The target was the adenylyltransferase AadA C-terminal domain-containing protein from Bacillota.

Target sequence: MGNIPKDGYQLKKFGITQKIEDVCYAVDWNILINNMRDNLNTYWLGWWSDCKRFPSISSIVLLFSLRMVEWGVLGVSRLYYTFKQNDITSKVGAGEYALRVVPQRWHKIINESMRLRNGNKKSFYKSVFKRRKDALAYIEFMIQKCNNLFQ

Starting minibinder: MSEESRRRLRRFLRKLSEMSPEDIREYETSLIPQLLQPPGHRDVFRQILKLPDSEVREAVKAFADAV

Structure prediction before any mutation:
Amino acid sequence: MGNIPKDGYQLKKFGITQKIEDVCYAVDWNILINNMRDNLNTYWLGWWSDCKRFPSISSIVLLFSLRMVEWGVLGVSRLYYTFKQNDITSKVGAGEYALRVVPQRWHKIINESMRLRNGNKKSFYKSVFKRRKDALAYIEFMIQKCNNLFQ
Amino acid sequence: MSEESRRRLRRFLRKLSEMSPEDIREYETSLIPQLLQPPGHRDVFRQILKLPDSEVREAVKAFADAV
């Protein structure tokens, strides 16, 4: 299986000269999914635990940073999307999907995590402490929801 | 590389090219390493991410077309 010179030429206009066919390797879907499950149960669960432990740098950053709330809430939502749909999506796409498939009690934190990407400058939360609490609870819920797909 | 695996990678790269540059960059840290198992594919993707935001989407599309 050789690279078609025409396709490799298009990448050269961006300064990318590596031949694609020389480095192609079969992607085993089961290996991909298992690696993502390992990532969920090591990296994401570990990060959640660090954020929950008080005091910690992660706990303080989550309290004051909407970007970290977005990263956590939409990050686990992207994983759930991929496990359910066998596809990838944007952060907003994952949040919109999550709104369709999780109970209403989670909708406020999901919408808050998408807020800046949707152009909404006004927070749905009056308290950053409540926002942090809801984010941590949602992330835990989604880690469990993901793992339940493989029972 | 099987033809089915190549079609899957091409499909995902094309869908990725329709996302914002921010969304594309964020996949490097979570999903793209898993999709781009061969080191050469990961190196190509990392080079794409060094481009200005105005060029990233077109370069991902060119990568998809090359796969």

Every structure and binding effect described here was predicted by computation, not measured.

## Candidate 1: Arg8Met

Arg8Met left predicted binding essentially unchanged, and the starting design remained the parent sequence. In binder helix 1, arginine had hydrogen-bonded to the backbone of target Val27 and rested against Trp29. Methionine touched both residues without the hydrogen bond, which therefore seemed dispensable.

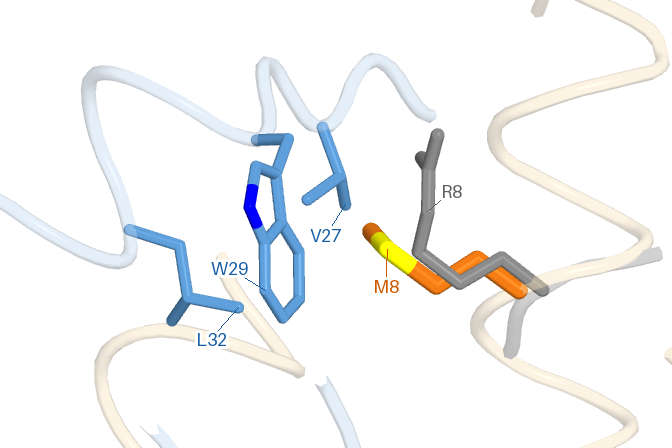
Arg8Met with target Val27, Trp29 and Leu32, showing the old side chain in gray, the new in orange and target residues in blue. These views use one predicted model apiece and draw its polar contacts as dashes; the text goes by what most predictions agree on, which may be fewer bonds.

## Candidate 2: Met19Gln

Predicted affinity fell with Met19Gln. Methionine, in the loop after binder helix 1, had lain against target Ile88, Thr89 and Ser90. Glutamine could not be placed reliably, so a cost from making this contact polar was only an inference.

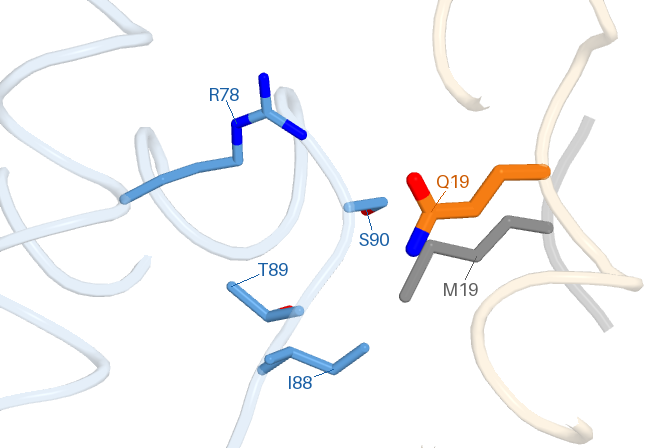
Met19Gln with target Arg78, Ile88, Thr89 and Ser90.

## Candidate 3: Met19Ile

Met19Ile produced a large predicted loss. Isoleucine's position beside target residues 88–90 was uncertain. Hydrophobicity alone apparently did not suffice, perhaps because a shorter, branched side chain could not follow this surface as flexible methionine had.

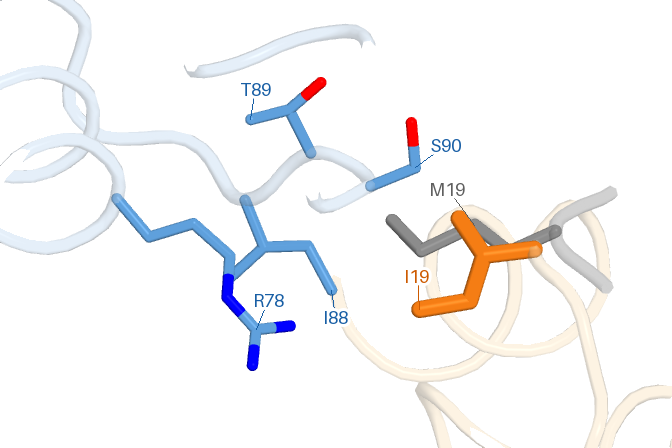
Met19Ile beside target Arg78, Ile88, Thr89 and Ser90.

## Candidate 4: Phe12Tyr

With Phe12Tyr, predicted binding held steady, and the swap was not kept. The helix 1 ring still met target Trp29 and Asp87, and tyrosine added a hydrogen bond to the Asn86 backbone. That bond may only have repaid the cost of taking a hydroxyl out of water.

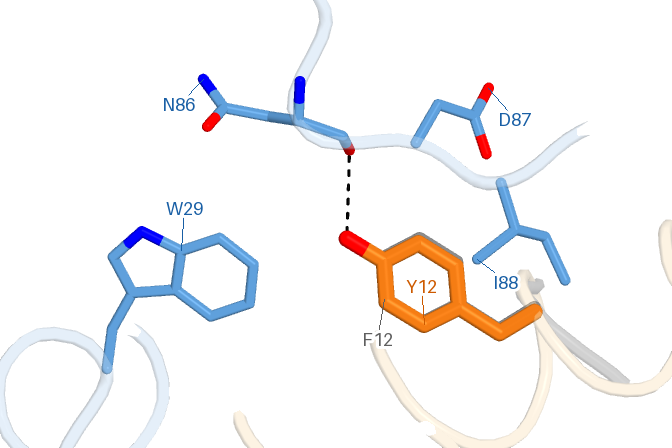
Phe12Tyr with target Trp29, Asn86, Asp87 and Ile88.

## Candidate 5: Arg11Asn

Arg11Asn made a poorer predicted binder. Arginine had linked helix 1 to target Asp87 through a salt bridge, whereas the short, neutral asparagine found no lasting partner. Binder Phe12 also lost touch with Asp87, suggesting that the charge pair had helped seat this helix.

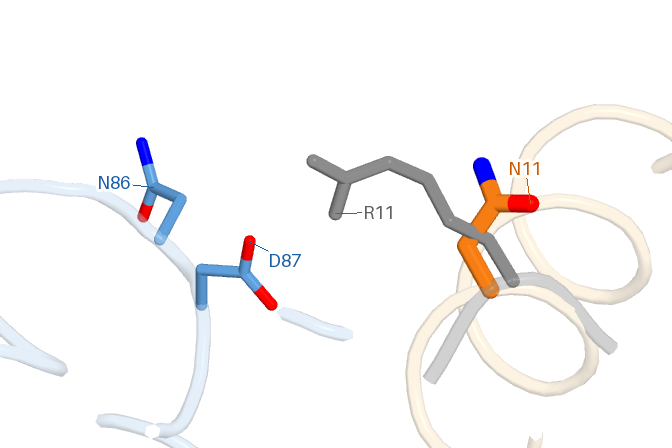
Arg11Asn beside target Asn86 and Asp87.

## Candidate 6: Lys15Tyr

Lys15Tyr sharply reduced predicted binding. This helix 1 lysine had lain along target Asp87 and Ile88, forming a salt bridge with the former and a hydrogen bond to the latter's backbone. Tyrosine's placement was unresolved, but a neutral ring could not have supplied the salt bridge.

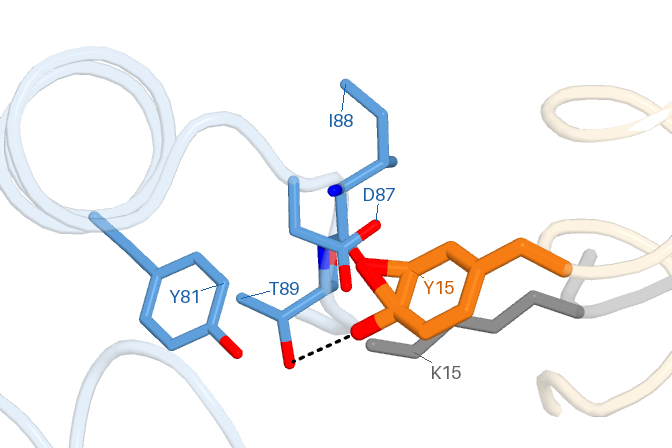
Lys15Tyr with target Tyr81, Asp87, Ile88 and Thr89.

## Candidate 7: Val44Thr

Predicted affinity hardly moved with Val44Thr, which was set aside. In helix 4, valine had sat against target Ile16, Gln18 and Ile20; the similarly shaped, more polar threonine only grazed Leu11, Ile16 and Gln18. A new contact between binder Ile48 and target Leu11 may have compensated.

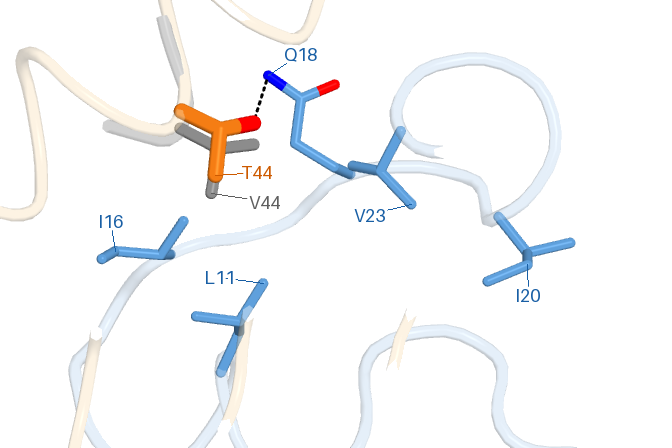
Val44Thr among target Leu11, Ile16, Gln18, Ile20 and Val23.

## Candidate 8: Lys15Met

Lys15Met gave a predicted loss. Methionine resembled lysine in shape but lacked the charged amine for engaging target Asp87 and the Ile88 backbone. Its own contacts were uncertain, though the result suggested that bulk had not been tyrosine's only problem.

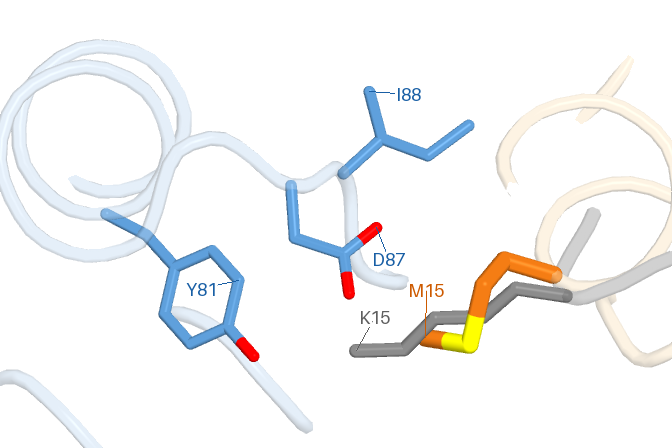
Lys15Met with target Tyr81, Asp87 and Ile88.

## Candidate 9: Phe63Tyr

Phe63Tyr was neutral for predicted binding and was not retained. Either ring in helix 5 rested on target Leu11 and Ile20. These nonpolar side chains suited an aromatic face but offered the added hydroxyl no partner.

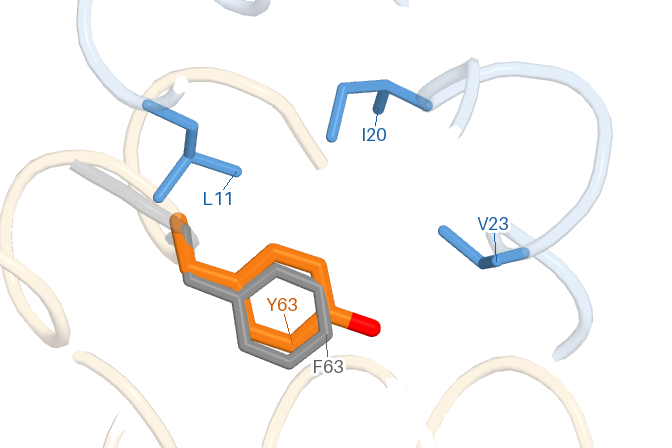
Phe63Tyr beside target Leu11, Ile20 and Val23.

## Candidate 10: Lys15Arg

Predicted binding was about the same with Lys15Arg, so lysine stayed. Arginine reproduced the packing, the salt bridge to target Asp87 and the hydrogen bond to the Ile88 backbone. Beside the tyrosine and methionine results, this pointed to a need for a long, positively charged hydrogen-bond donor.

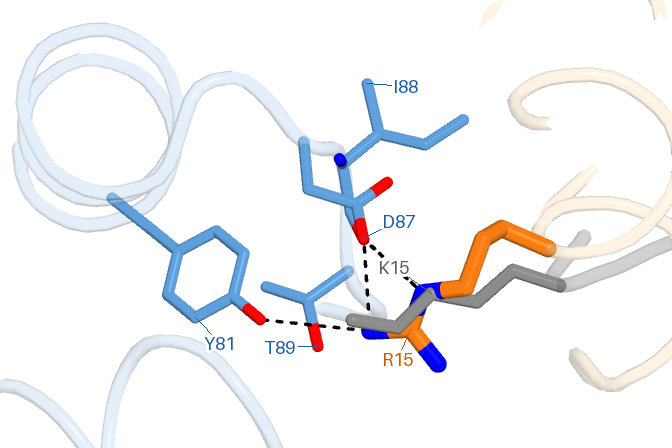
Lys15Arg with target Tyr81, Asp87, Ile88 and Thr89.

## Candidate 11: Glu22Met

Predicted affinity rose with Glu22Met, which entered the parent sequence. The helix 2 glutamate had formed salt bridges with target Arg67 and Arg117, but lay near the like-charged Glu70. Methionine kept only the packing against Arg117, and relief of repulsion plausibly outweighed the lost bridges. Binder Phe12 also reached target Ile88, and the backbone of binder Glu26 hydrogen-bonded to target Arg78.

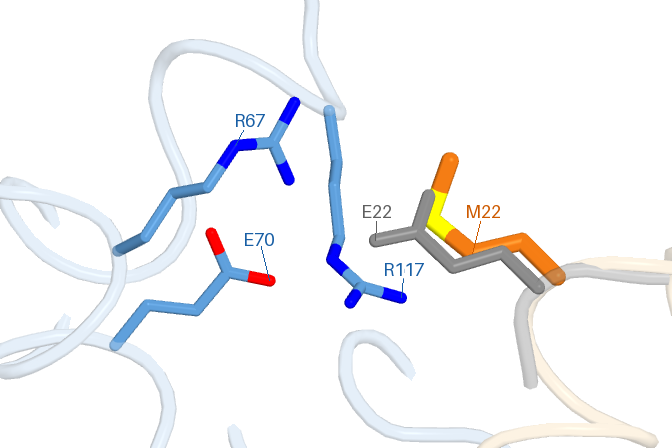
Glu22Met among target Arg67, Glu70 and Arg117.

## Candidate 12: Ala66Glu

Ala66Glu brought a predicted gain and joined Glu22Met in the parent sequence. In helix 5, glutamate preserved alanine's contact with target Ile20 and hydrogen-bonded to the Gln10 backbone, so longer reach probably helped. Elsewhere, binder Leu9 met target Tyr25, and binder His41 traded contact with target Val23 for a hydrogen bond to the Glu21 backbone.

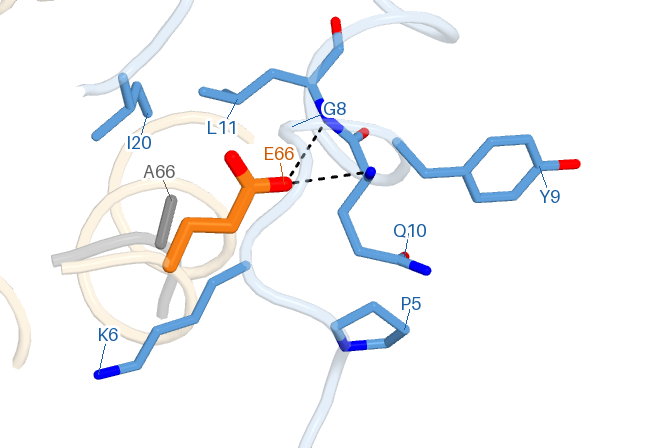
Ala66Glu with target residues including Tyr9, Gln10, Leu11 and Ile20.

## Candidate 13: Leu35Glu

The Leu35Glu candidate was a much poorer predicted binder. In helix 3, leucine had pressed against target Leu32 and shared a main-chain hydrogen bond with Ala26. Glutamate lost both and touched target Val27 instead, while binder Phe12 and Leu31 also shed contacts. A charge seemed ill suited to this hydrophobic patch.

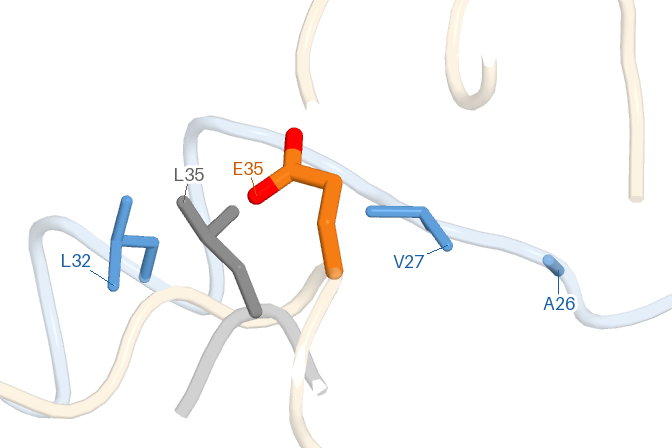
Leu35Glu beside target Ala26, Val27 and Leu32.

## Candidate 14: Met19His

Predicted affinity fell steeply with Met19His. Histidine touched target Ser90 and hydrogen-bonded to its backbone, but gave up Ile88 and Thr89. As with glutamine and isoleucine, the likely deficit was methionine's combination of length, flexibility and nonpolar surface.

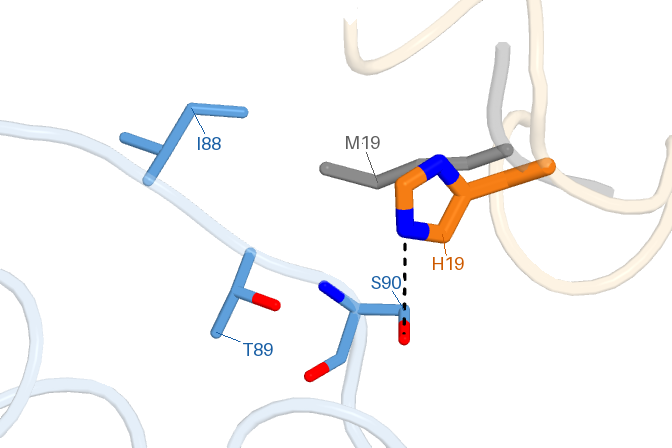
Met19His with target Ile88, Thr89 and Ser90.

## Candidate 15: Gln37Met

Gln37Met improved predicted binding and was added to the parent sequence. Glutamine, in the loop after helix 3, had touched target Val27; methionine instead hydrogen-bonded through its backbone to target Tyr25. Binder Met1 and Ser2 gained backbone hydrogen bonds with target Asp22, Val23 and Tyr25, although binder Leu9 and Phe12 lost contacts. The benefit therefore looked indirect, possibly a resettling of the loop and N-terminus.

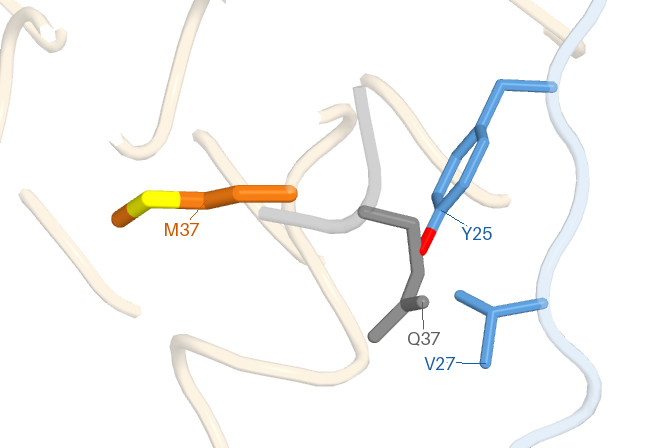
Gln37Met beside target Tyr25 and Val27.

## Candidate 16: Met37Phe

Met37Phe made no appreciable difference to predicted affinity, and methionine stayed. The backbone hydrogen bond to target Tyr25 persisted, consistent with a main-chain interaction that either hydrophobic residue could support.

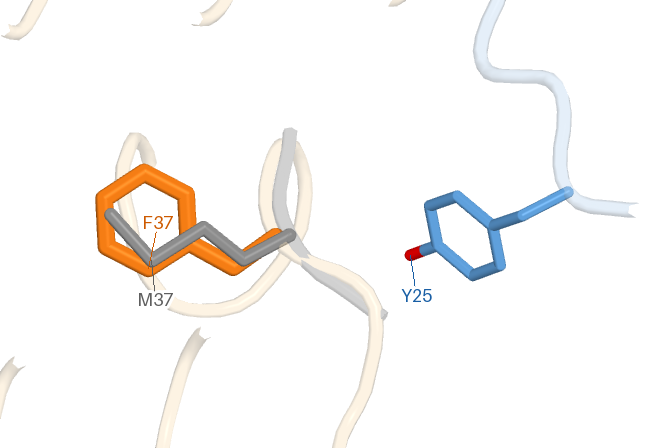
Met37Phe with target Tyr25.

## Candidate 17: Leu51Arg

Leu51Arg yielded neither a predicted gain nor a loss and was not adopted. From the loop after helix 4, arginine leaned on target Phe14 as leucine had, adding a hydrogen bond to its backbone. Its aliphatic stem probably stood in for leucine, with little net value from the bond.

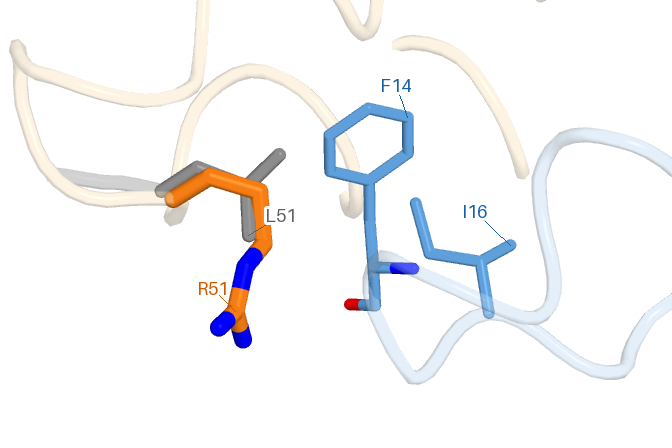
Leu51Arg beside target Phe14 and Ile16.

## Candidate 18: Glu66Phe

Predicted binding stayed level with Glu66Phe, so glutamate remained. In the current parent sequence, it touched target Tyr9 and Gln10 and hydrogen-bonded to the Gln10 backbone; phenylalanine instead met target Lys6, Asp7 and Ile20. Negative charge thus seemed inessential, with different packing able to substitute.

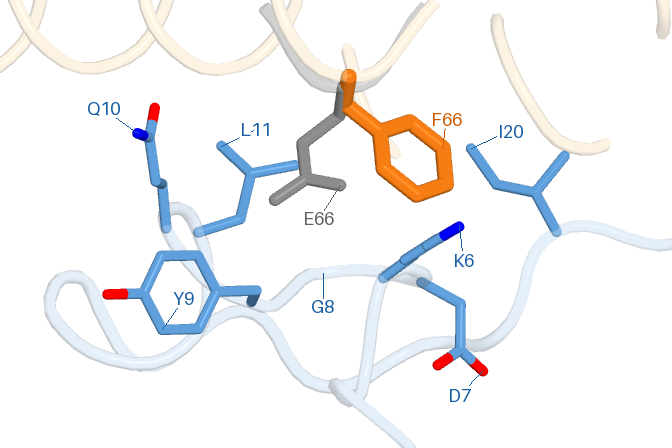
Glu66Phe with target residues including Lys6, Asp7, Tyr9, Gln10 and Ile20.

## Candidate 19: Ile32Asn

Ile32Asn caused a large predicted loss. The helix 3 isoleucine had nestled against target Leu32 and Met36, whereas asparagine only brushed Leu32 and Asn35. Binder Leu31 also parted from target Asn39. New polar contacts from helix 2 to target Lys91 apparently could not replace the hydrophobic packing.

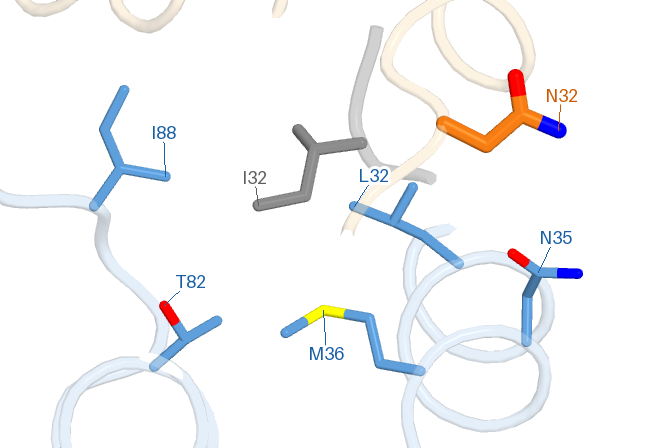
Ile32Asn among target Leu32, Asn35, Met36, Thr82 and Ile88.

## Final design

The best design carried Glu22Met/Gln37Met/Ala66Glu. It was a far better predicted binder than the start, and its interface was modelled with confidence.

Final sequence: MSEESRRRLRRFLRKLSEMSPMDIREYETSLIPQLLMPPGHRDVFRQILKLPDSEVREAVKAFADEV

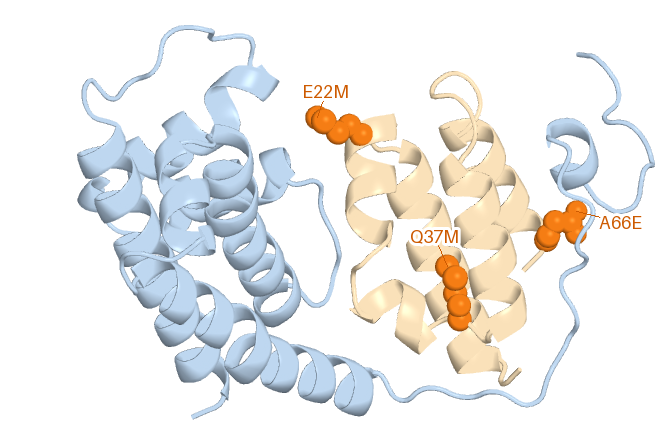
The final complex, with the target pale blue, the binder pale orange and the Glu22Met/Gln37Met/Ala66Glu side chains as orange spheres.

## What the predictions favored

The predictions favored hydrophobic side chains at binder positions 32 and 35, against the target's Leu32 and Met36 patch. They also favored positive charges at binder positions 11 and 15 facing target Asp87, with lysine or arginine serving at 15, and methionine at 19 across target residues 88–90.

Predicted gains came from uncharged methionine at binder position 22, near target Glu70, from methionine at 37 and from glutamate at 66; phenylalanine served about equally at the latter two. Binder positions 8, 12, 44, 51 and 63 tolerated the swaps tried, and extra hydrogen bonds at 12 and 51 brought no clear benefit.

By these predictions, the changes to avoid in the binder were polar or charged replacements at 32 and 35, neutral residues at 11 and 15, and polar, branched or ring-shaped substitutes for Met19.